# Fitting a minibinder to a Pyrobaculum HIT domain

A β-strand lying beside a helix poses a mixed chemical problem. Exposed backbone needs hydrogen-bond partners, nonpolar side chains favor burial, and nearby charges resist losing their water. A 76-residue minibinder faces such a site on a HIT domain-containing protein from Pyrobaculum. None of these binders was made or assayed; all structures and binding outcomes are predictions.

Target sequence: MIVEVDIPPRPFNGGHIIFRVDKPIFDLEFTELAELKKRIDMAIMIEKKKLKPEGFNIHITDTEIHIIPRWCGDINVAFFGGVKVIPLSIDDIRDMIVKELQFS

Starting binder: GITVEVLDEEMKDTTVQAVVDDNLKLKSISIFNYNGGSIFVLPRESPVPGRKVYDLVVLEEDDDEKERVLFRIYVD

Co-folded model of the target and the binder:
């Protein structure tokens, strides 16, 4: 199972990251879920430390898991077609979160 | 239809929405206002013909494969 971390081309906000998996996520076996859990838990820890969100919106498809941090007073919680707010640049997100998650 | 049952009292402020295809196969799960650990979707067996059941779970961190079920989704 290959897991990649990425930033969507139009992030919802400054902490929006995606985990992409090369297998159907809804069909993963327990050992594969445990491996994915380690990666997602690390990402959540990094986001909590650096961005101090008050919660998360999580979107799961068969190929992707989206982790979207939320803050009190942010807008567009009914977003799936609405206006996007990005408090950080994509370069800031990459340097702050994605590079720290990568092993090499 | 889709029905979401809340099974954890701490999830009262968390909202879950599911999307299925024409064959009632799960396409996506959206979880709003969530402040817990990593959450996953596990299919469950259903004794009711034509009904599918999915549990949204948190895998416990300790050395075991224990799971805590937060939501149950019924699709029929």
């Amino acid at each position: 199972m290959i897991v990649e971390v990425d930033i969507p081309p139009r992030p919802f906000n400054g902490g929006h990251i995606i985990f992409r998996v090369d297998k159907p996520i809804f069909d993963l076996e327990f050992t594969e879920l445990a491996e994915l859990k380690k990666r997602i838990d690390m990402a959540i820890m990094i986001e909590k430390k650096k961005l101090k969100p008050e919660g998360f919106n999580i979107h799961i498809t068969d190929t992707e898991i989206h982790i979207i941090p939320r803050w009190c007073g942010d807008i567009n919680v009914a977003f799936f077609g609405g206006v996007k707010v990005i408090p950080l640049s994509i370069d800031d997100i990459r340097d702050m979160i994605v590079k720290e998650l990568q092993f090499s | 239809g889709i029905t979401v049952e809340v099974l954890d009292e701490e999830m009262k402020d968390t909202t879950v929405q599911a999307v299925v295809d024409d064959n009632l196969k799960l396409k996506s799960i959206s979880i709003f206002n969530y402040n817990g650990g990593s959450i996953f979707v596990l299919p469950r067996e259903s004794p009711v013909p034509g009904r599918k059941v999915y549990d949204l779970v948190v895998l416990e961190e300790d050395d075991d494969e224990k799971e805590r079920v937060l939501f149950r989704i019924y699709v029929d």

Every mutation is in the binder. Each mutant is built from the incumbent, the best design so far, and compared with it.

## The loops and the aromatic patch

Problem: L26T puts a smaller, partly polar residue in the loop before binder strand 3. What follows?

Solution: The mutant is predicted to bind far worse. L26 rests against target F26, whereas the threonine version has no reliable docked position. Losing nonpolar cover for that ring is a plausible cause.

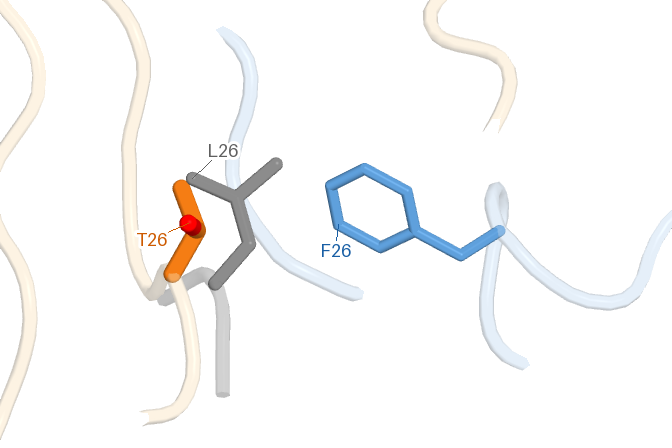
Binder mutation L26T beside target F26, with the old side chain gray, the new one orange and target residues blue. Throughout, dashed lines are the polar contacts of just the one model drawn; only those that persist from model to model count as bonds in the text.

Problem: How does the binder fare with S38N/L59F, which enlarges one residue in a loop and another on strand 5?

Solution: It underperforms badly in silico. S38 touches target K37 and I40 and hydrogen-bonds to target D41, while L59 lies on target F30, L33 and K37. The mutant cannot be placed with confidence, and either addition might crowd the helix.

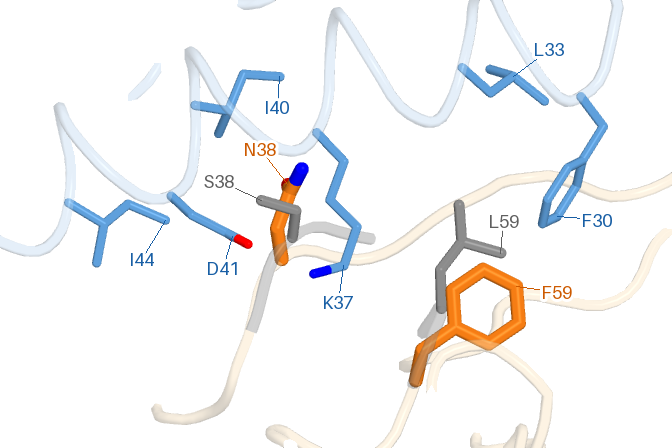
S38N/L59F with target F30, L33, K37, I40, D41 and I44.

Problem: K27Y trades a positive charge on strand 3 for an aromatic ring. Does it matter?

Solution: K27Y is predicted to impair binding severely. Lysine and tyrosine both merely graze target F26, I60, T61 and D62, so the contacts leave the loss unexplained.

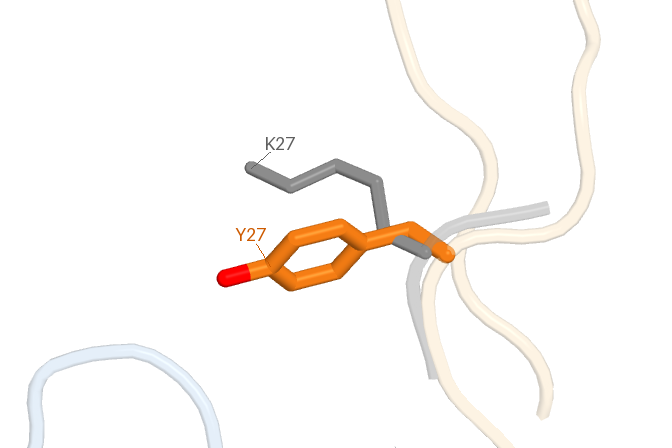
K27Y, with no target residue near enough to draw.

Problem: What does L26I do, moving a branch while keeping size and nonpolar character?

Solution: This mutant is predicted to bind worse. Both isomers lean on target F26, so any cost is subtler than a missing contact. The starting design remains the incumbent.

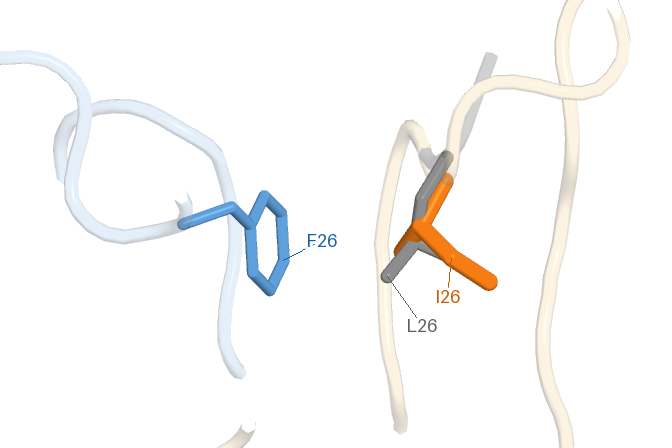
L26I beside target F26.

## The strand edge and the helix face

Problem: I29V/S38E/L42N/L59I alters three binder strands and adds an acid to a loop. What is the net effect?

Solution: The mutant underperforms heavily in silico, with no dependable binding geometry. In the incumbent, I29 pairs its backbone with target I60, L42 skims target L33, and S38 and L59 sit on the helix. Glutamate might repel target D41, but four simultaneous mutations obscure the cause.

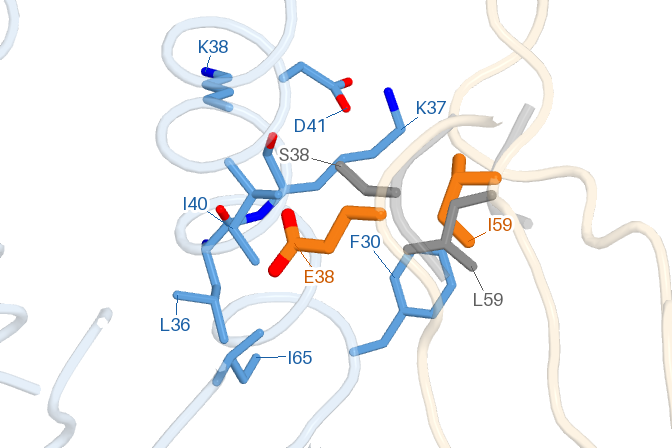
S38E/L59I overlaid on the earlier design's pose, with target F30, L36, K37, K38, I40, D41 and I65.

Problem: I29Y/L59G adds a ring to strand 3 and removes a side chain from strand 5. How does that exchange go?

Solution: It is predicted to impair binding greatly, and the docking becomes uncertain. Glycine cannot cover target F30, L33 and K37 as leucine does, and tyrosine might disturb the backbone pairing with target I60. Neither effect is isolated.

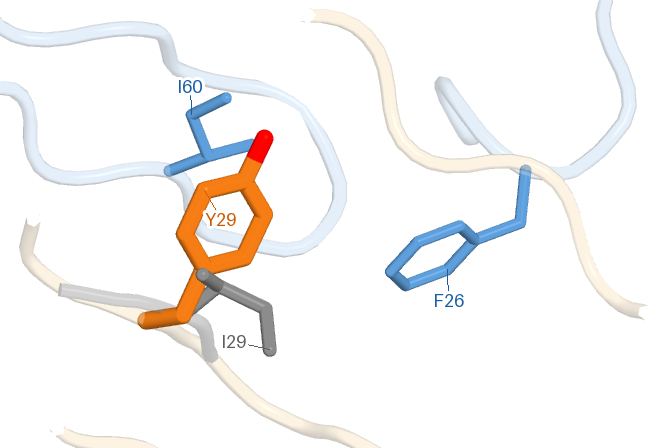
I29Y with target F26 and I60.

Problem: What happens when P43E replaces a rigid proline on strand 4 with a flexible acid?

Solution: The mutant is predicted to bind better and becomes the incumbent. P43 only brushes target F26, and E43 makes no lasting contact. Elsewhere, binder N35 and S38 gain hydrogen bonds to the backbone of target E54 and K37, respectively. The benefit may be indirect: proline lacks a backbone NH, and replacing it could let the strand settle.

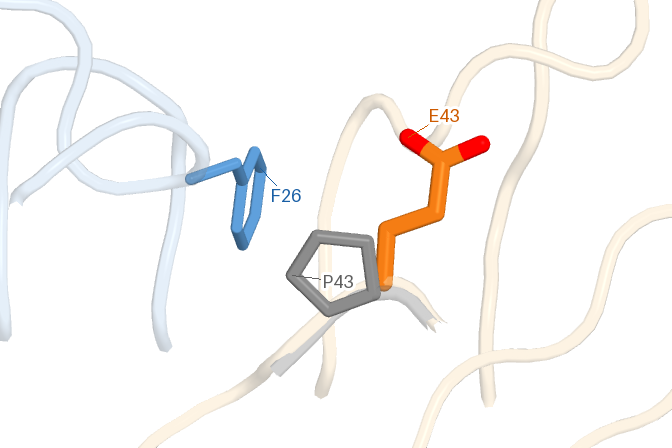
P43E beside target F26.

Problem: With E43 in place, what does L26I do?

Solution: It is predicted to bind about as well as the incumbent, which stays. Isoleucine again preserves the contact with target F26. Its earlier penalty may therefore depend on context, though it offers no gain in either setting.

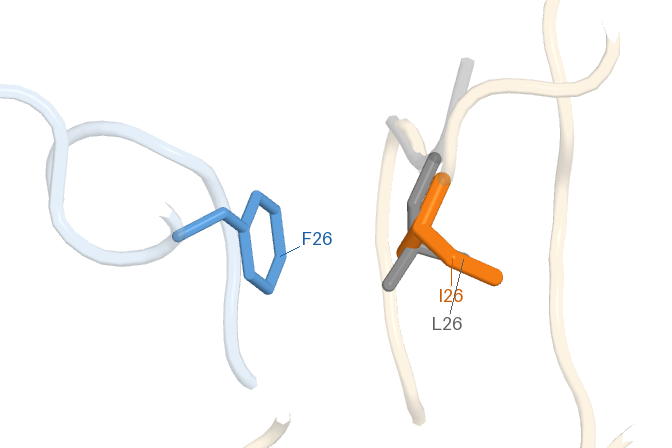
L26I in the E43 background, beside target F26.

Problem: S30K/F32S/E60D/E65D changes two side chains on strand 3 and shortens two loop acids. What results?

Solution: The mutant is predicted to bind much worse. Position 30 loses its hydrogen bond to target H59, position 32 its packing against target N57, and position 65 its hold on target F30. Position 60 still only grazes target K37. New contacts, including a salt bridge from binder K25 to target D27, apparently cannot offset these losses and others at binder N35, I39 and F40.

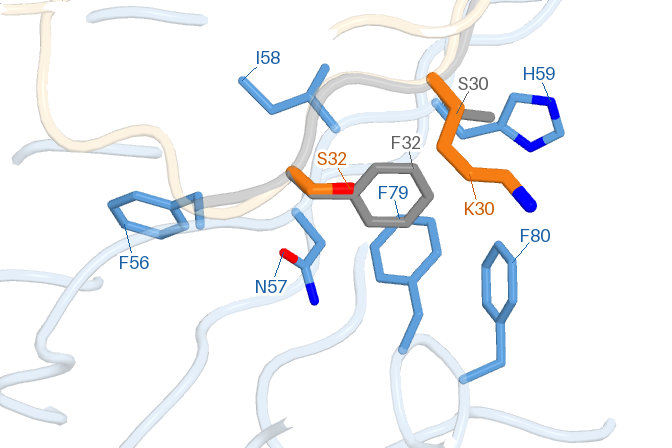
S30K/F32S with target F56, N57, I58, H59, F79 and F80.

Problem: How does L26R/K27Q/I39S/L59M fare, with two loop residues made polar and two strand residues exchanged?

Solution: It underperforms by a wide margin in silico and finds no trustworthy pose. The incumbent's L26 covers target F26, I39 covers target I58, and L59 lies on the helix, while K27 is peripheral. Arginine and serine seem poor partners for those nonpolar surfaces, though the blame cannot be divided.

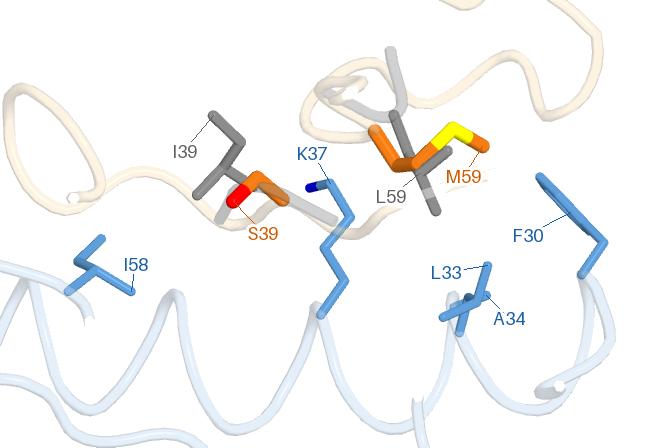
L59M/I39S superimposed on the earlier design's pose, with target F30, L33, A34, K37 and I58.

## The helix face and its charged rim

Problem: I29V/D62E trims a carbon from strand 3 and adds one to a loop acid. What does the pair do?

Solution: The pair is predicted to improve binding, and both mutations enter the incumbent. V29 keeps the backbone pairing with target I60. D62 has no stable partner, but the longer E62 reaches target K38, a suitable neighbor for an acid. That reach may help, although it is not tested alone. The gain comes despite binder N35 and S38 losing hydrogen bonds to the target backbone.

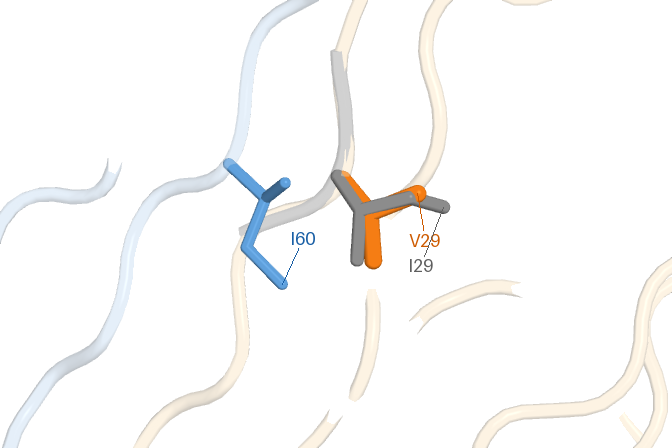
I29V beside target I60.

Problem: What is the effect of L59R, which puts a long, positive side chain on strand 5?

Solution: L59R is predicted to impair binding sharply. Arginine still touches target F30 and gains a backbone-mediated hydrogen bond with target K37, but gives up leucine's packing on target L33 and K37. Binder I39 and F40 also lose contact with target I58 and I40, respectively. Leucine's fit seems worth more than the new polar contacts.

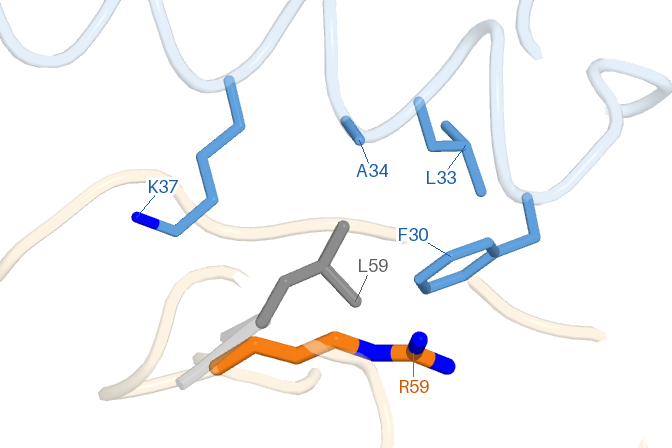
L59R with target F30, L33, A34 and K37.

Problem: L24K/S38A/D64E/E67V changes three loop residues and one on strand 6. How does it compare?

Solution: This mutant outperforms the incumbent in silico and replaces it, carrying all four mutations forward. A38 gives up serine's side-chain hydrogen bond to target D41 but keeps the backbone one, along with packing on target K37 and I40. E64 reaches target F30, where D64 had no steady contact; V67 just brushes that ring, and K24 has no lasting partner. Binder L59 also picks up target A34. Fuller coverage of the helix may explain the gain, but no single mutation can claim it.

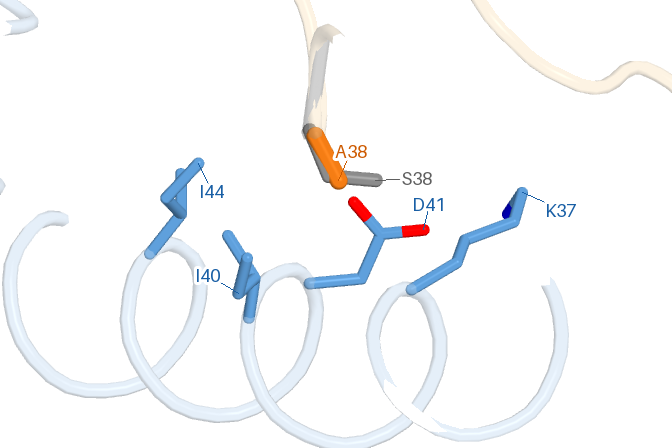
S38A with target K37, I40, D41 and I44.

Problem: Does L42V/D63S, shrinking a strand 4 residue and neutralizing a loop acid, make a difference?

Solution: Predicted binding is essentially unchanged, so the incumbent stands. Valine, like leucine, only skims target L33, and S63 comes just within reach of target F30. Binder I39 loses its contact with target I58 at no evident net cost.

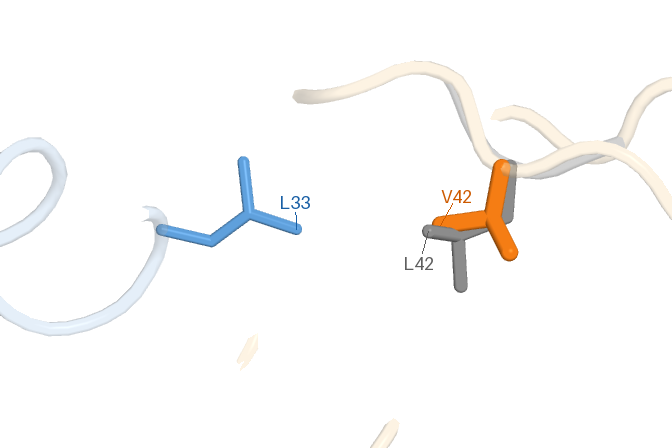
L42V beside target L33.

## The nonpolar surface from strand to helix

Problem: L26S/I31L/L59M/E64G shrinks two loop residues and swaps two nonpolar strand residues. What happens?

Solution: The mutant is predicted to bind far worse. The binder shifts, and none of the four positions keeps a steady contact. Lost are L26 on target F26, I31's pairing and packing with target I58, L59 on the helix and E64 on target F30. With so much moving, the trigger is unclear.

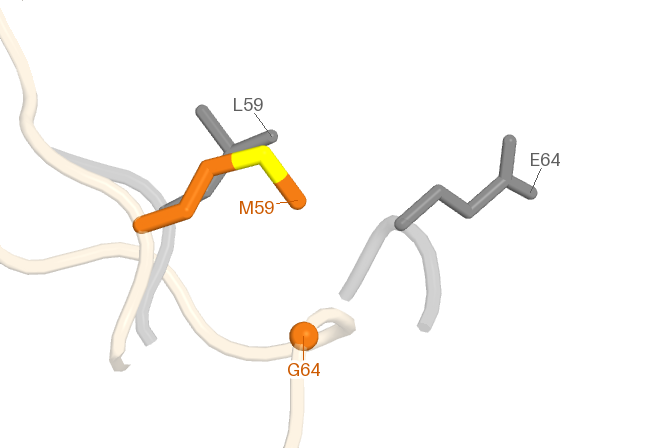
L59M/E64G, with the old binder laid onto the new pose and no target residue close enough to draw.

Problem: What does a larger nonpolar loop residue, introduced by A38L, bring?

Solution: The mutant underperforms drastically in silico. Leucine keeps alanine's contacts and adds target L36, but binder F40 loses target L36 and I40, and binder I39 loses target I58. Leucine appears to take space that F40 needs. A size limit would also fit the mutants carrying N38 or E38.

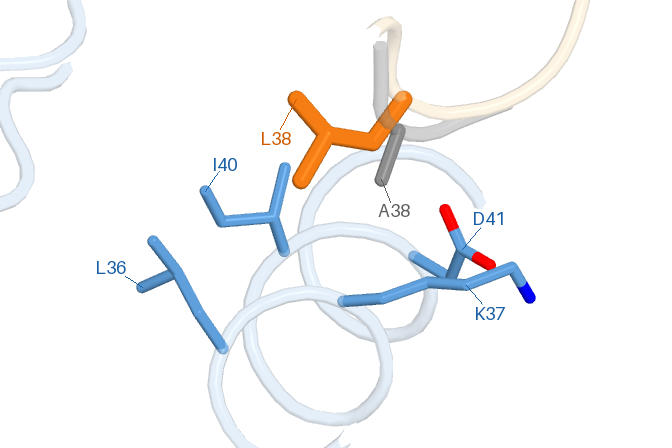
A38L with target L36, K37, I40 and D41.

Problem: F32Y adds a hydroxyl to a ring on strand 3. What changes?

Solution: The mutant performs about equally in silico, and the incumbent keeps F32. Either ring lies against target N57, and the hydroxyl gains no partner on the target.

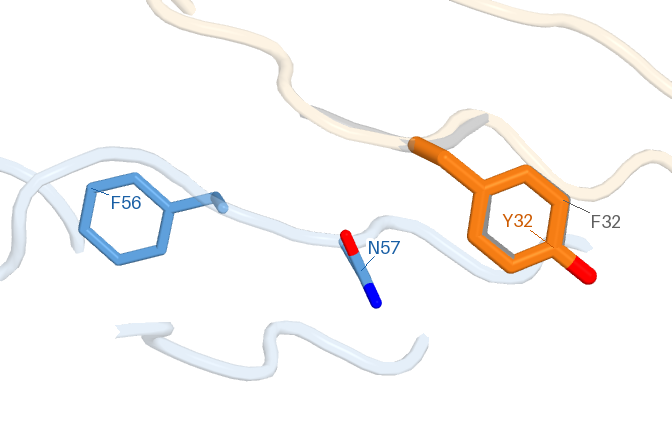
F32Y with target F56 and N57.

Problem: How does I31F/V41I/D63F/E64M fare, adding nonpolar bulk to two strands and a loop?

Solution: It is predicted to bind much worse. F31 and I41 keep their old contacts and both add target I60, M64 adds target A34, and F63 finds no stable partner. Binder N35 gains a hydrogen bond with target K48, but binder N33 loses one with target N57, and binder I39 and F40 lose target I58 and I65, respectively. The added bulk may disturb its neighbors' fit.

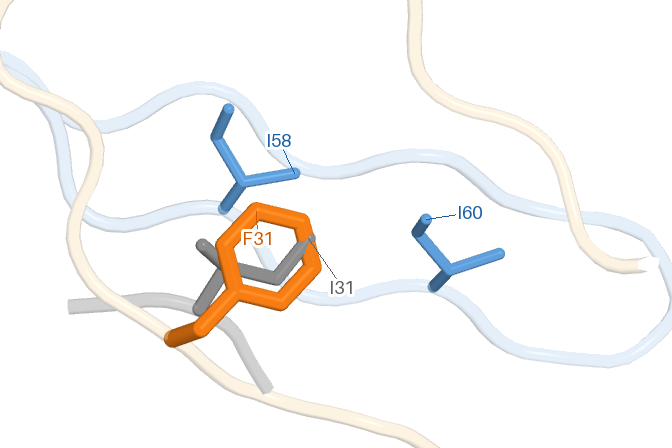
I31F with target I58 and I60.

Problem: I31W/A38F places large rings on strand 3 and in a loop. What is the result?

Solution: The pair is predicted to impair binding severely, leaving no credible docked arrangement. In the incumbent, I31 pairs with and packs against target I58, and A38 sits by target K37, I40 and D41. Crowding is likely, as A38L suggests, but tryptophan's share is unknown.

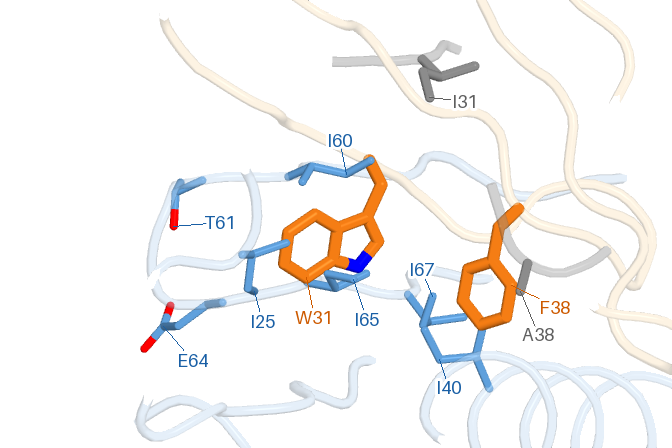
I31W/A38F overlaid on the earlier design's pose, with target I25, I40, I60, T61, E64, I65 and I67.

## The whole interface

The best design carries L24K/I29V/S38A/P43E/D62E/D64E/E67V. It is predicted to bind far better than the starting binder, with a confidently modelled interface in which binder E62 forms a salt bridge with target K38.

Final binder: GITVEVLDEEMKDTTVQAVVDDNKKLKSVSIFNYNGGAIFVLERESPVPGRKVYDLVVLEEEDEEKVRVLFRIYVD

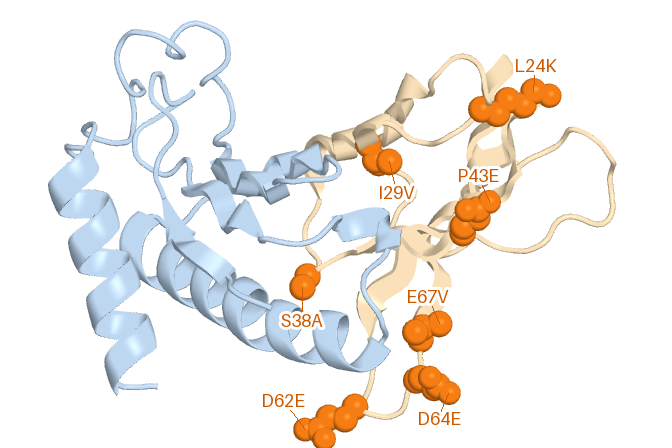
The final complex, with the target pale blue, the binder pale orange and side chains that differ from the start as orange spheres.

The predictions favor a binder that extends the target's sheet, with backbone hydrogen bonds from binder positions 29, 31, 33 and 34 to target I60, I58 and F56. Along that strand, the best design has valine at 29, isoleucine at 31 and serine at 30 for target H59. Phenylalanine and tyrosine serve equally at 32.

Beside the strand, they favor closely fitted nonpolar side chains: binder L26 and V41 on target F26, F40 among target L33, L36, K37, I40 and I65, and L59 across target F30, L33, A34 and K37. Position 38 is best kept small, as alanine or serine. At the rim, glutamates at 62 and 64 reach target K38 and F30, though neither is tested alone, and glutamate is preferred to proline at 43.

The predictions disfavor polar residues at 26, tyrosine at 27, bulk at 38 and arginine at 59. Large rings at 31 are also suspect, although they appear only alongside other mutations. Above all, avoid buying a new contact at the expense of the packing already around it.